# Side-chain changes in a nanobody directed at cysteine-rich CPCC

The target was the bacterial protein cysteine-rich CPCC.

Target sequence: MFYPCPCCGYLTRIEEEHGTYGICPVCYWEDDELQYREPDLPGGANDESLNEARVHFKKCGACAPMFVNDVRKPLPDEIPINNKK

Starting nanobody sequence: QVQLQESGGGLVQAGGSLRLSCAASGSSVSDWNTTWYRQAPGKQREWVATMLRDGSTYYASSVEGRFTLSRDNAKNTVYLQMNSLKPEDTAVYYCNLHRRRVHYWGQGTQVTVSS

Folding the sequences together gives this model.
Amino acid sequence: MFYPCPCCGYLTRIEEEHGTYGICPVCYWEDDELQYREPDLPGGANDESLNEARVHFKKCGACAPMFVNDVRKPLPDEIPINNKK
Amino acid sequence: QVQLQESGGGLVQAGGSLRLSCAASGSSVSDWNTTWYRQAPGKQREWVATMLRDGSTYYASSVEGRFTLSRDNAKNTVYLQMNSLKPEDTAVYYCNLHRRRVHYWGQGTQVTVSS
Repeated sequence: MFYPCPCCGYLTRIEEEHGTYGICPVCYWEDDELQYREPDLPGGANDESLNEARVHFKKCGACAPMFVNDVRKPLPDEIPINNKK
Repeated sequence: QVQLQESGGGLVQAGGSLRLSCAASGSSVSDWNTTWYRQAPGKQREWVATMLRDGSTYYASSVEGRFTLSRDNAKNTVYLQMNSLKPEDTAVYYCNLHRRRVHYWGQGTQVTVSS
């Protein structure tokens, strides 16, 4: 069972609990418990806040523009069923 | 290369206090975010508290009001003052320095709170 990344929404996380410091392979968001709890807070494990990262993902495909060459497209199993339109 | 050494753990009665230390070498602690985690046997690692580089502090609800972070730049050390300890606080406590996808972990220090 995989869980959605809070930044990109793809099912890239192994654990339901946040704060693992795992890096999402699709958007490069690092799983920081504090930034998950405080989505407008910058300067945690990620320089961008979670909400800023969400905007960046929609615009450029990564949680920040500097990571656009570090990410990949989601795998079929990483796409939630509701997003397979 | 950054290295961390936790200390200050031990056995304490419920209601007691301990101060954990996270001493760094190889870099200034003020250049990093510092996070304390804890892990009890058979449980997932639990976030306890974070001090951001700018000195702002954040706490898990289970410890807020009882635990306090502080930093001594001259000793290159971050402290976790733990007051009003409960048996539920029993765990190995780990210090983590992190910034920009880079993490350093200590070896952990055991805290045991007896009833």

All structures and effects described here were computed, and none was confirmed by experiment.

## Design 1: Thr35Ser, Leu52Ala, Arg101Lys

The starting nanobody, numbered sequentially, served as the first template. Serine in place of Thr35, alanine in place of Leu52 and lysine in place of Arg101 were together predicted to be highly deleterious.

In the binder's CDR2 loop, Leu52 had rested against target Leu34 and Leu41. In CDR3, Arg101 had formed a salt bridge with target Glu30 and hydrogen bonds to Asn46 and the backbone of Tyr28 and Ala45. No reliable complex emerged, so any explanation is an inference: alanine covers less surface, and lysine cannot reproduce arginine's spread of hydrogen bonds.

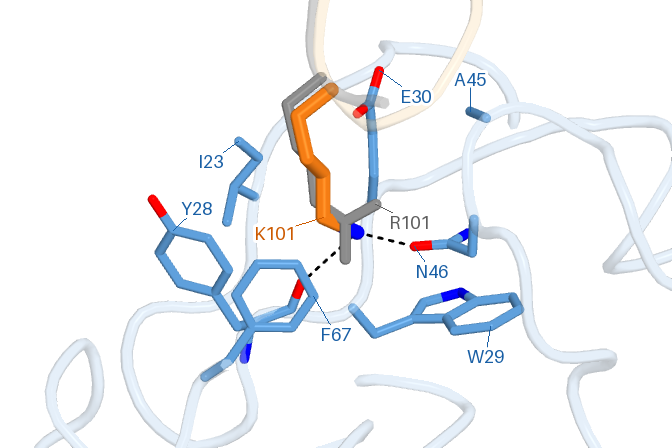
Lysine (orange) in place of Arg101 (gray), with target residues in blue, including Tyr28, Glu30 and Asn46. Each close-up shows one of several predicted models, with close polar atoms joined by dashes; the text goes by what most predictions agree on, which may be fewer bonds.

## Design 2: Leu52Glu, Asn96Ser

With glutamate in place of Leu52 and serine in place of Asn96, computed binding went down sharply. Asn96, in CDR3, had only grazed target Tyr21. The binder could not be placed with confidence, but a carboxylate would plausibly be costly to bury beside target Leu34 and Leu41.

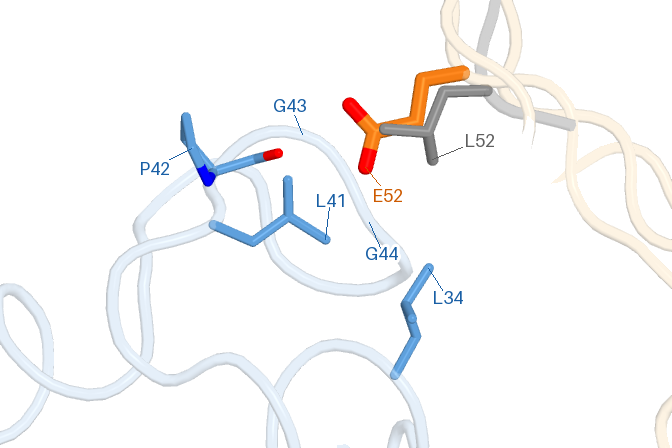
Glutamate in place of Leu52, with target Leu34, Leu41 and Pro42.

## Design 3: Arg101Gly, His103Tyr

Glycine in place of Arg101 and tyrosine in place of His103 were predicted to be roughly neutral, and the template was retained.

Glycine gave up the arginine's network, making only a backbone hydrogen bond to target Glu30. Tyr103 lay against target Tyr21 but lacked the histidine's bond to Glu30, and binder Arg100 lost its salt bridge to target Asp47. New contacts from binder Asn96 and His98 to target Tyr21 may have compensated. Arginine thus appeared dispensable at position 101.

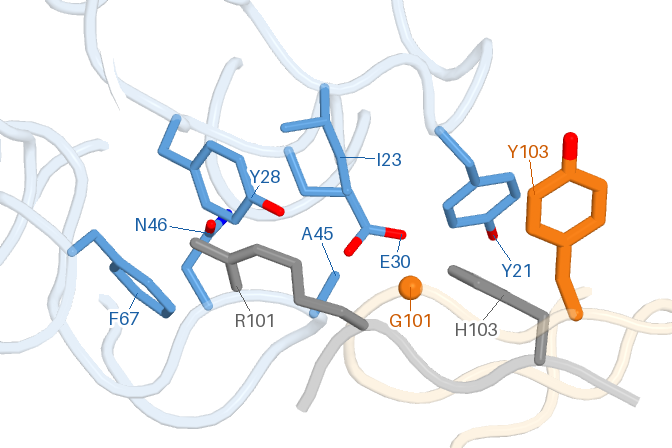
Glycine in place of Arg101 and tyrosine in place of His103, with target Tyr21, Ile23 and Glu30.

## Design 4: Asn96Val, Arg101Leu, Val102Lys

Valine in place of Asn96, leucine in place of Arg101 and lysine in place of Val102 were predicted to strengthen binding. This design became the template.

Leu101 settled against target Ile23, Tyr28 and Phe67, a nonpolar patch suited to an aliphatic side chain, while its backbone bonded to Glu30. Val96 made fuller contact with target Tyr21, and Lys102 merely brushed target Glu30, from which binder His103 disengaged. The backbone of Arg100 gained a hydrogen bond to that of target Ala45. Better hydrophobic matching may explain the gain, although no single change could be credited.

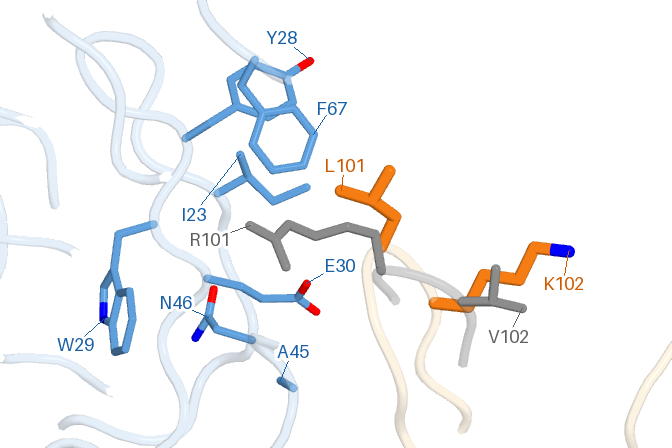
Leucine in place of Arg101 and lysine in place of Val102, with target Ile23, Tyr28, Glu30 and Phe67.

## Design 5: Thr50Ser, Val96Ile, Arg100His

Serine in place of Thr50, isoleucine in place of Val96 and histidine in place of Arg100 were strongly disfavored by the calculation.

His100 kept the backbone bond to target Ala45 but lost arginine's salt bridges to Asp47 and Glu48, as expected of a shorter, mostly uncharged side chain. Ser50, in CDR2, scarcely reached target Leu34, and Ile96 loosened its contact with target Tyr21. All three losses may have contributed.

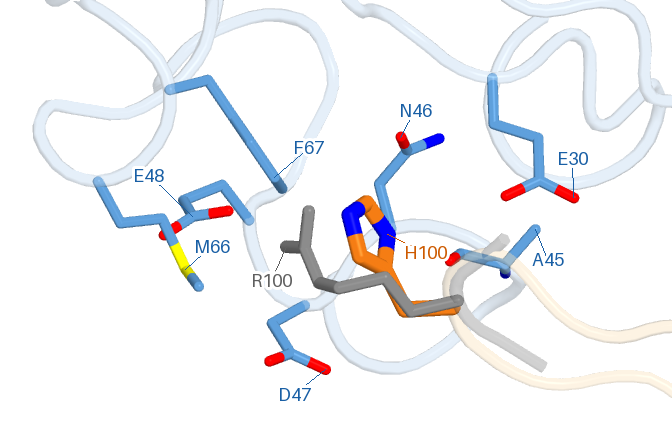
Histidine in place of Arg100, with target Ala45, Asp47, Glu48 and Phe67.

## Design 6: Leu52His, Tyr58Phe, Leu101Met

This design carried histidine in place of Leu52, phenylalanine in place of Tyr58 and methionine in place of Leu101. Computed binding went down.

Both CDR2 positions still met target Leu34 and Leu41. Met101 retained contact with target Ile23 and Phe67 but not Tyr28, suggesting that its unbranched chain filled the patch less well. A more polar residue at position 52 may also have carried a cost.

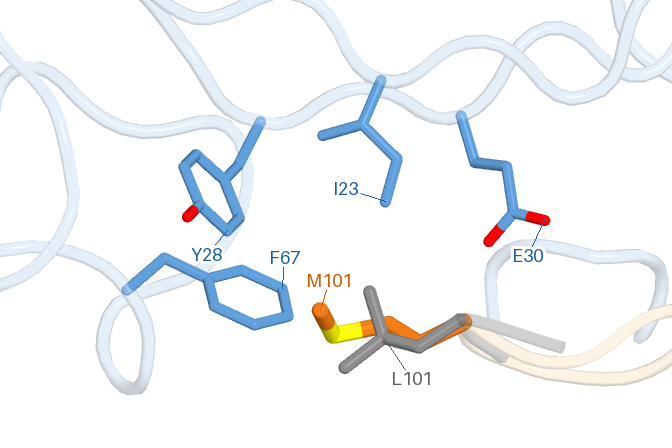
Methionine in place of Leu101, with target Ile23, Tyr28, Glu30 and Phe67.

## Design 7: Asn33Tyr, Thr50Val

Tyrosine in place of Asn33, paired with valine in place of Thr50, was predicted to weaken binding greatly. Asn33, in CDR1, had hydrogen-bonded to the backbone of target Gly44, while Thr50 had adjoined target Leu34. An aromatic ring may have been too bulky so near the target's main chain, though no dependable structure was available to show this.

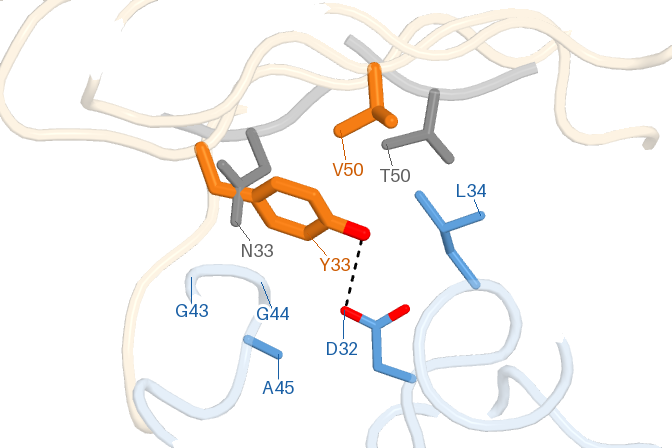
Tyrosine in place of Asn33 and valine in place of Thr50, with target Leu34, Gly43 and Gly44.

## Design 8: Leu52Phe, Arg100Gln, Leu101Tyr

Phenylalanine in place of Leu52, glutamine in place of Arg100 and tyrosine in place of Leu101 sent computed binding far down. The binding geometry was left uncertain. Glutamine removed the charge that had paired with target Asp47 and Glu48, and the two rings may have crowded surfaces that had accommodated leucines.

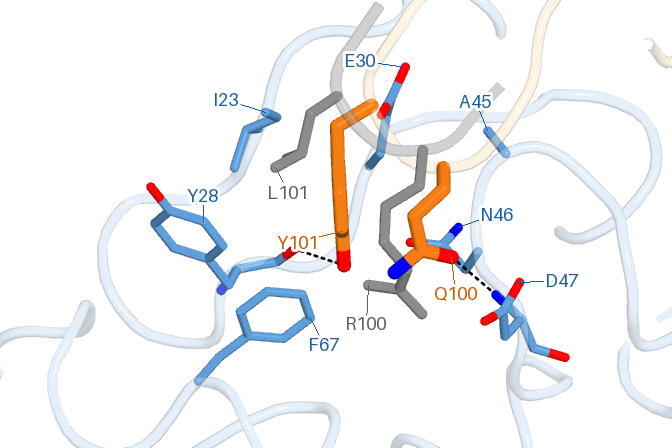
Glutamine in place of Arg100 and tyrosine in place of Leu101, with target Ile23, Tyr28 and Asp47.

## Design 9: Leu52Thr, Tyr58Trp, His98Trp

The combination of threonine in place of Leu52 and tryptophan in place of both Tyr58 and His98 was heavily disfavored by the calculation. His98, in CDR3, had leaned on target Tyr21 and hydrogen-bonded to it. The larger indoles may have fitted poorly there or beside target Leu34 and Leu41, but no trustworthy arrangement was found.

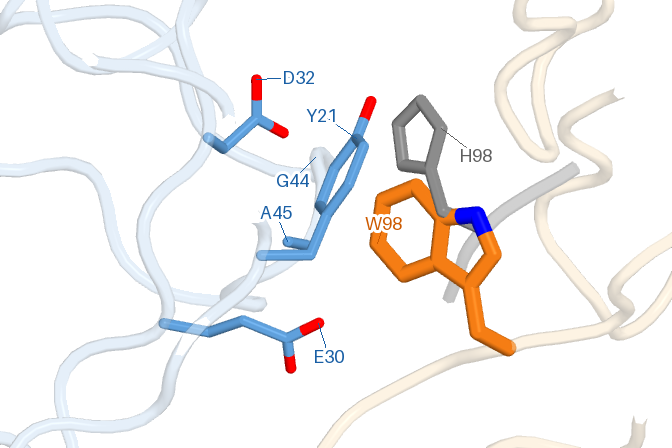
Tryptophan in place of His98, with target Tyr21, Gly44 and Ala45.

## Design 10: Leu52Ser, His98Tyr

With serine in place of Leu52 and tyrosine in place of His98, computed binding stayed about level. Neither change was carried forward.

The nanobody shifted on the target. Ser52 left target Leu34 and Leu41 to skim Pro42 and Gly43, while Tyr98 kept the bond to target Tyr21 and also reached Gly44 and Ala45. Binder Asn33 gained a hydrogen bond to target Asp47, whereas framework Tyr37 lost one to the backbone of target Gly19. Gains and losses apparently balanced.

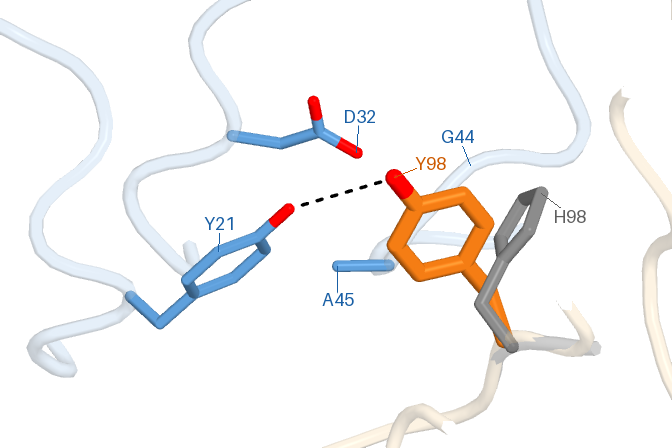
Tyrosine in place of His98, with the old binder overlaid on the new pose beside target Tyr21, Gly44 and Ala45.

## Design 11: His98Trp, Arg100Asn

Tryptophan in place of His98 and asparagine in place of Arg100 were predicted to be severely deleterious, and gave no credible complex. Asparagine could not supply the salt bridges to target Asp47 and Glu48. Tryptophan may also have exceeded the room at a position that had accepted tyrosine.

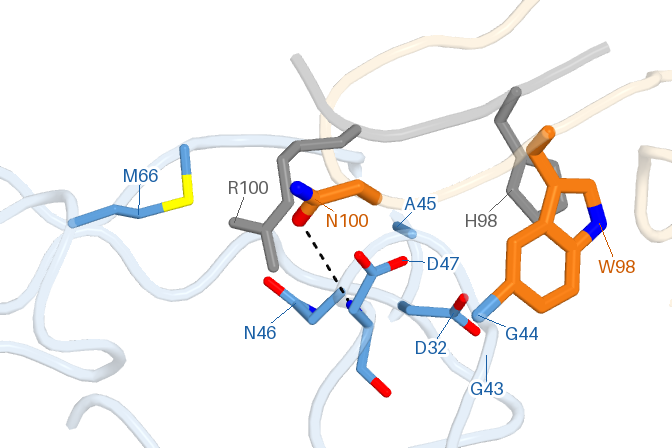
Asparagine in place of Arg100 and tryptophan in place of His98, with target Gly44, Ala45 and Asp47.

## Design 12: Tyr58Arg, Val96Ala, Arg100Gly

Arginine in place of Tyr58, alanine in place of Val96 and glycine in place of Arg100 were predicted to weaken binding markedly. Although the resulting contacts were unresolved, the chemistry suggested three liabilities: a charge beside target Leu34 and Leu41, less surface against target Tyr21, and no side chain to pair with target Asp47 and Glu48.

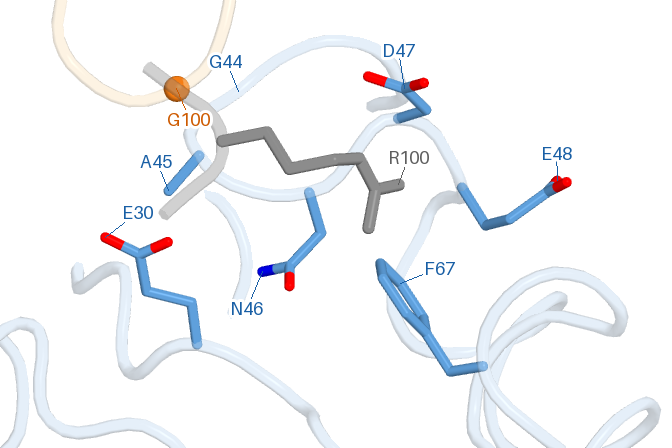
Glycine in place of Arg100, with target Asp47, Glu48 and Phe67.

## Design 13: Val96Thr, Arg100Lys, Leu101Gln

When CDR3 received threonine in place of Val96, lysine in place of Arg100 and glutamine in place of Leu101, computed binding fell steeply. No well-defined complex remained, despite the conserved charge at position 100. Polar groups may have been unsuited to target Tyr21 and to the patch formed by Ile23, Tyr28 and Phe67.

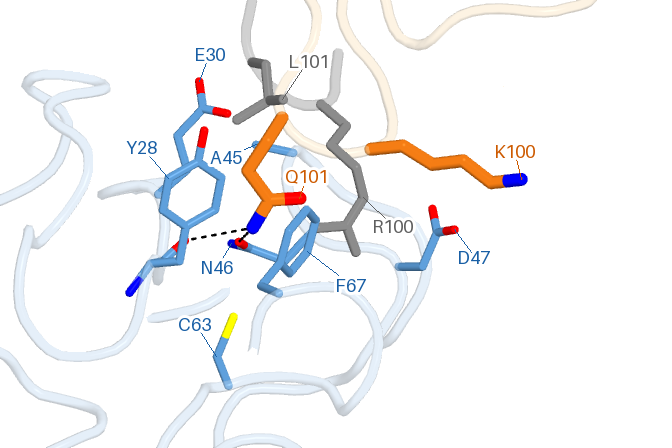
Glutamine in place of Leu101 and lysine in place of Arg100, with target Tyr28, Asp47 and Phe67.

## Design 14: Thr35Ser, Tyr58Leu

Serine in place of Thr35 and leucine in place of Tyr58 were strongly disfavored by the calculation, which left the binder's position in doubt. Thr35, in CDR1, had made only glancing contact with target Tyr21, whereas Tyr58 had covered target Leu34 and Leu41. Loss of the broad ring was a plausible cause, though threonine may have supported the nanobody's fold.

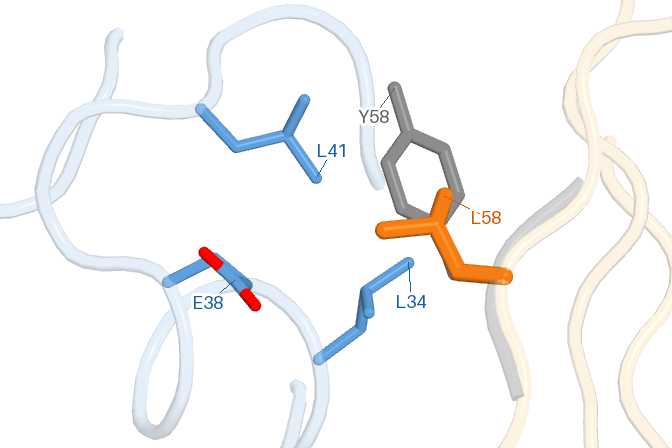
Leucine in place of Tyr58, with target Leu34, Glu38 and Leu41.

## Design 15: Asn33Gln, Leu101Val

Glutamine in place of Asn33 and valine in place of Leu101 were predicted to be very deleterious. Each change preserved chemical character while altering length by one carbon. Glutamine may have overshot the backbone of target Gly44, or valine fallen short of the nonpolar patch; the modelled complex was too uncertain to tell.

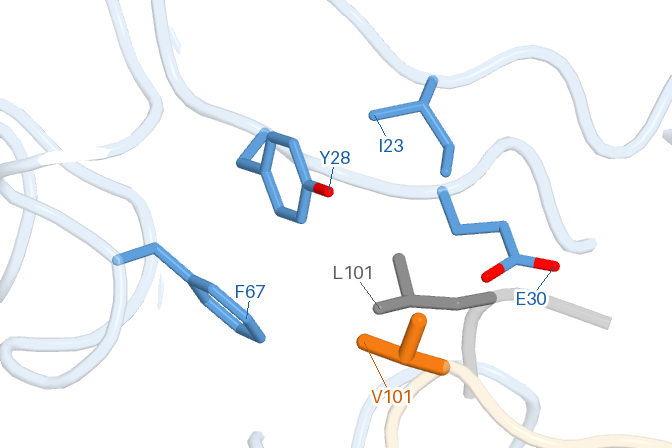
Valine in place of Leu101, with target Ile23, Tyr28 and Phe67.

## Design 16: Leu52Pro, Arg99Tyr

With proline in place of Leu52 and tyrosine in place of Arg99, computed binding went up, and this design became the template.

The nanobody shifted, with Pro52 lying against target Pro42 and Gly43 instead of Leu34 and Leu41. In CDR3, Arg99 had hardly engaged target Glu30 and Ala45, whereas Tyr99 rested on target Asp47. Binder Asn33 gained a hydrogen bond to that aspartate, and framework Trp47 reached target Glu38, while binder Tyr37 lost contacts with target Gly19 and Tyr21. The two new rings may have complemented the target's glycine-rich loop, but their contributions were not separated.

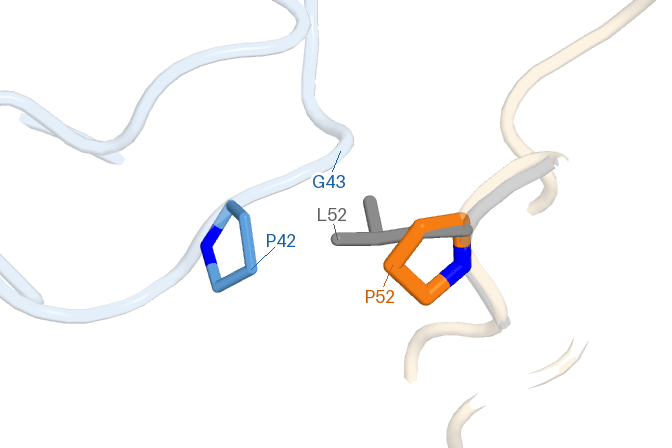
Proline in place of Leu52, with the old binder overlaid on the new pose beside target Pro42 and Gly43.

## Design 17: Arg53Ser, Arg100Gly, Leu101Ile

Serine in place of Arg53, glycine in place of Arg100 and isoleucine in place of Leu101 were predicted to weaken binding drastically.

In the shifted template, Arg53 of CDR2 had supplied the salt bridge to target Asp47. Arg100 had hydrogen-bonded to target Asn46 and the backbone of Tyr28 and Ala45, and Leu101 had touched target Ile23. Removing both arginines probably dismantled much of this polar network, although no convincing structure resulted.

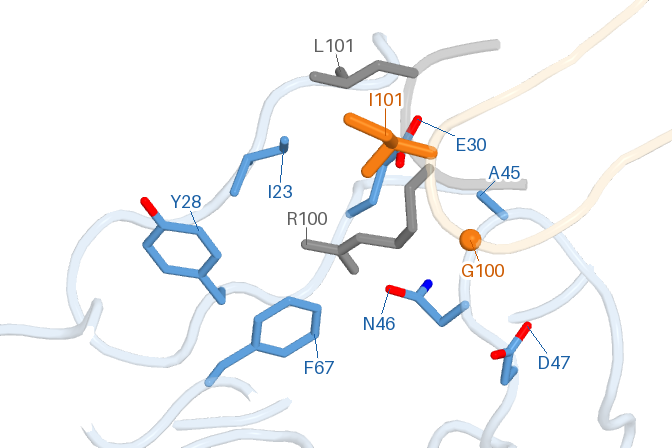
Glycine in place of Arg100 and isoleucine in place of Leu101, with target Ile23, Tyr28, Asn46 and Phe67.

## The resulting nanobody and the target's preferences

Design 16 was the best overall, with predicted binding far above that of the start. It carried Val96, Leu101 and Lys102 from design 4, together with Pro52 and Tyr99, and its interface was modelled with confidence.

Final sequence: QVQLQESGGGLVQAGGSLRLSCAASGSSVSDWNTTWYRQAPGKQREWVATMPRDGSTYYASSVEGRFTLSRDNAKNTVYLQMNSLKPEDTAVYYCVLHYRLKHYWGQGTQVTVSS

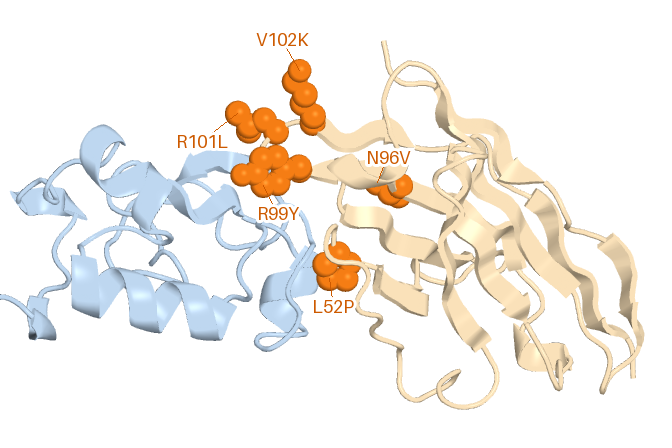
The final complex, with the target pale blue, the binder pale orange and side chains differing from the start as orange spheres.

The predictions favored a binder that followed the target loop from Leu41 to Asp47. On the binder, Trp47, Thr50 and Tyr58 offered nonpolar surface to target Leu41, and the rings of Pro52, His98 and Tyr99 lay along the loop. Polar recognition came from a short amide at position 33 and arginines at 53 and 100. Beyond the loop, aliphatic Leu101 met target Ile23 and His103 met target Tyr21, and both hydrogen-bonded to target Glu30, the leucine through its backbone.

The calculation disfavored every design that replaced binder Asn33, Thr50, Tyr58 or Arg100, put tryptophan at position 98, or exchanged Val96 or Leu101 once installed. Because changes always came in groups, these are provisional things to avoid. Overall, the predictions favored keeping those polar anchors and surrounding them with closely fitting, largely nonpolar side chains.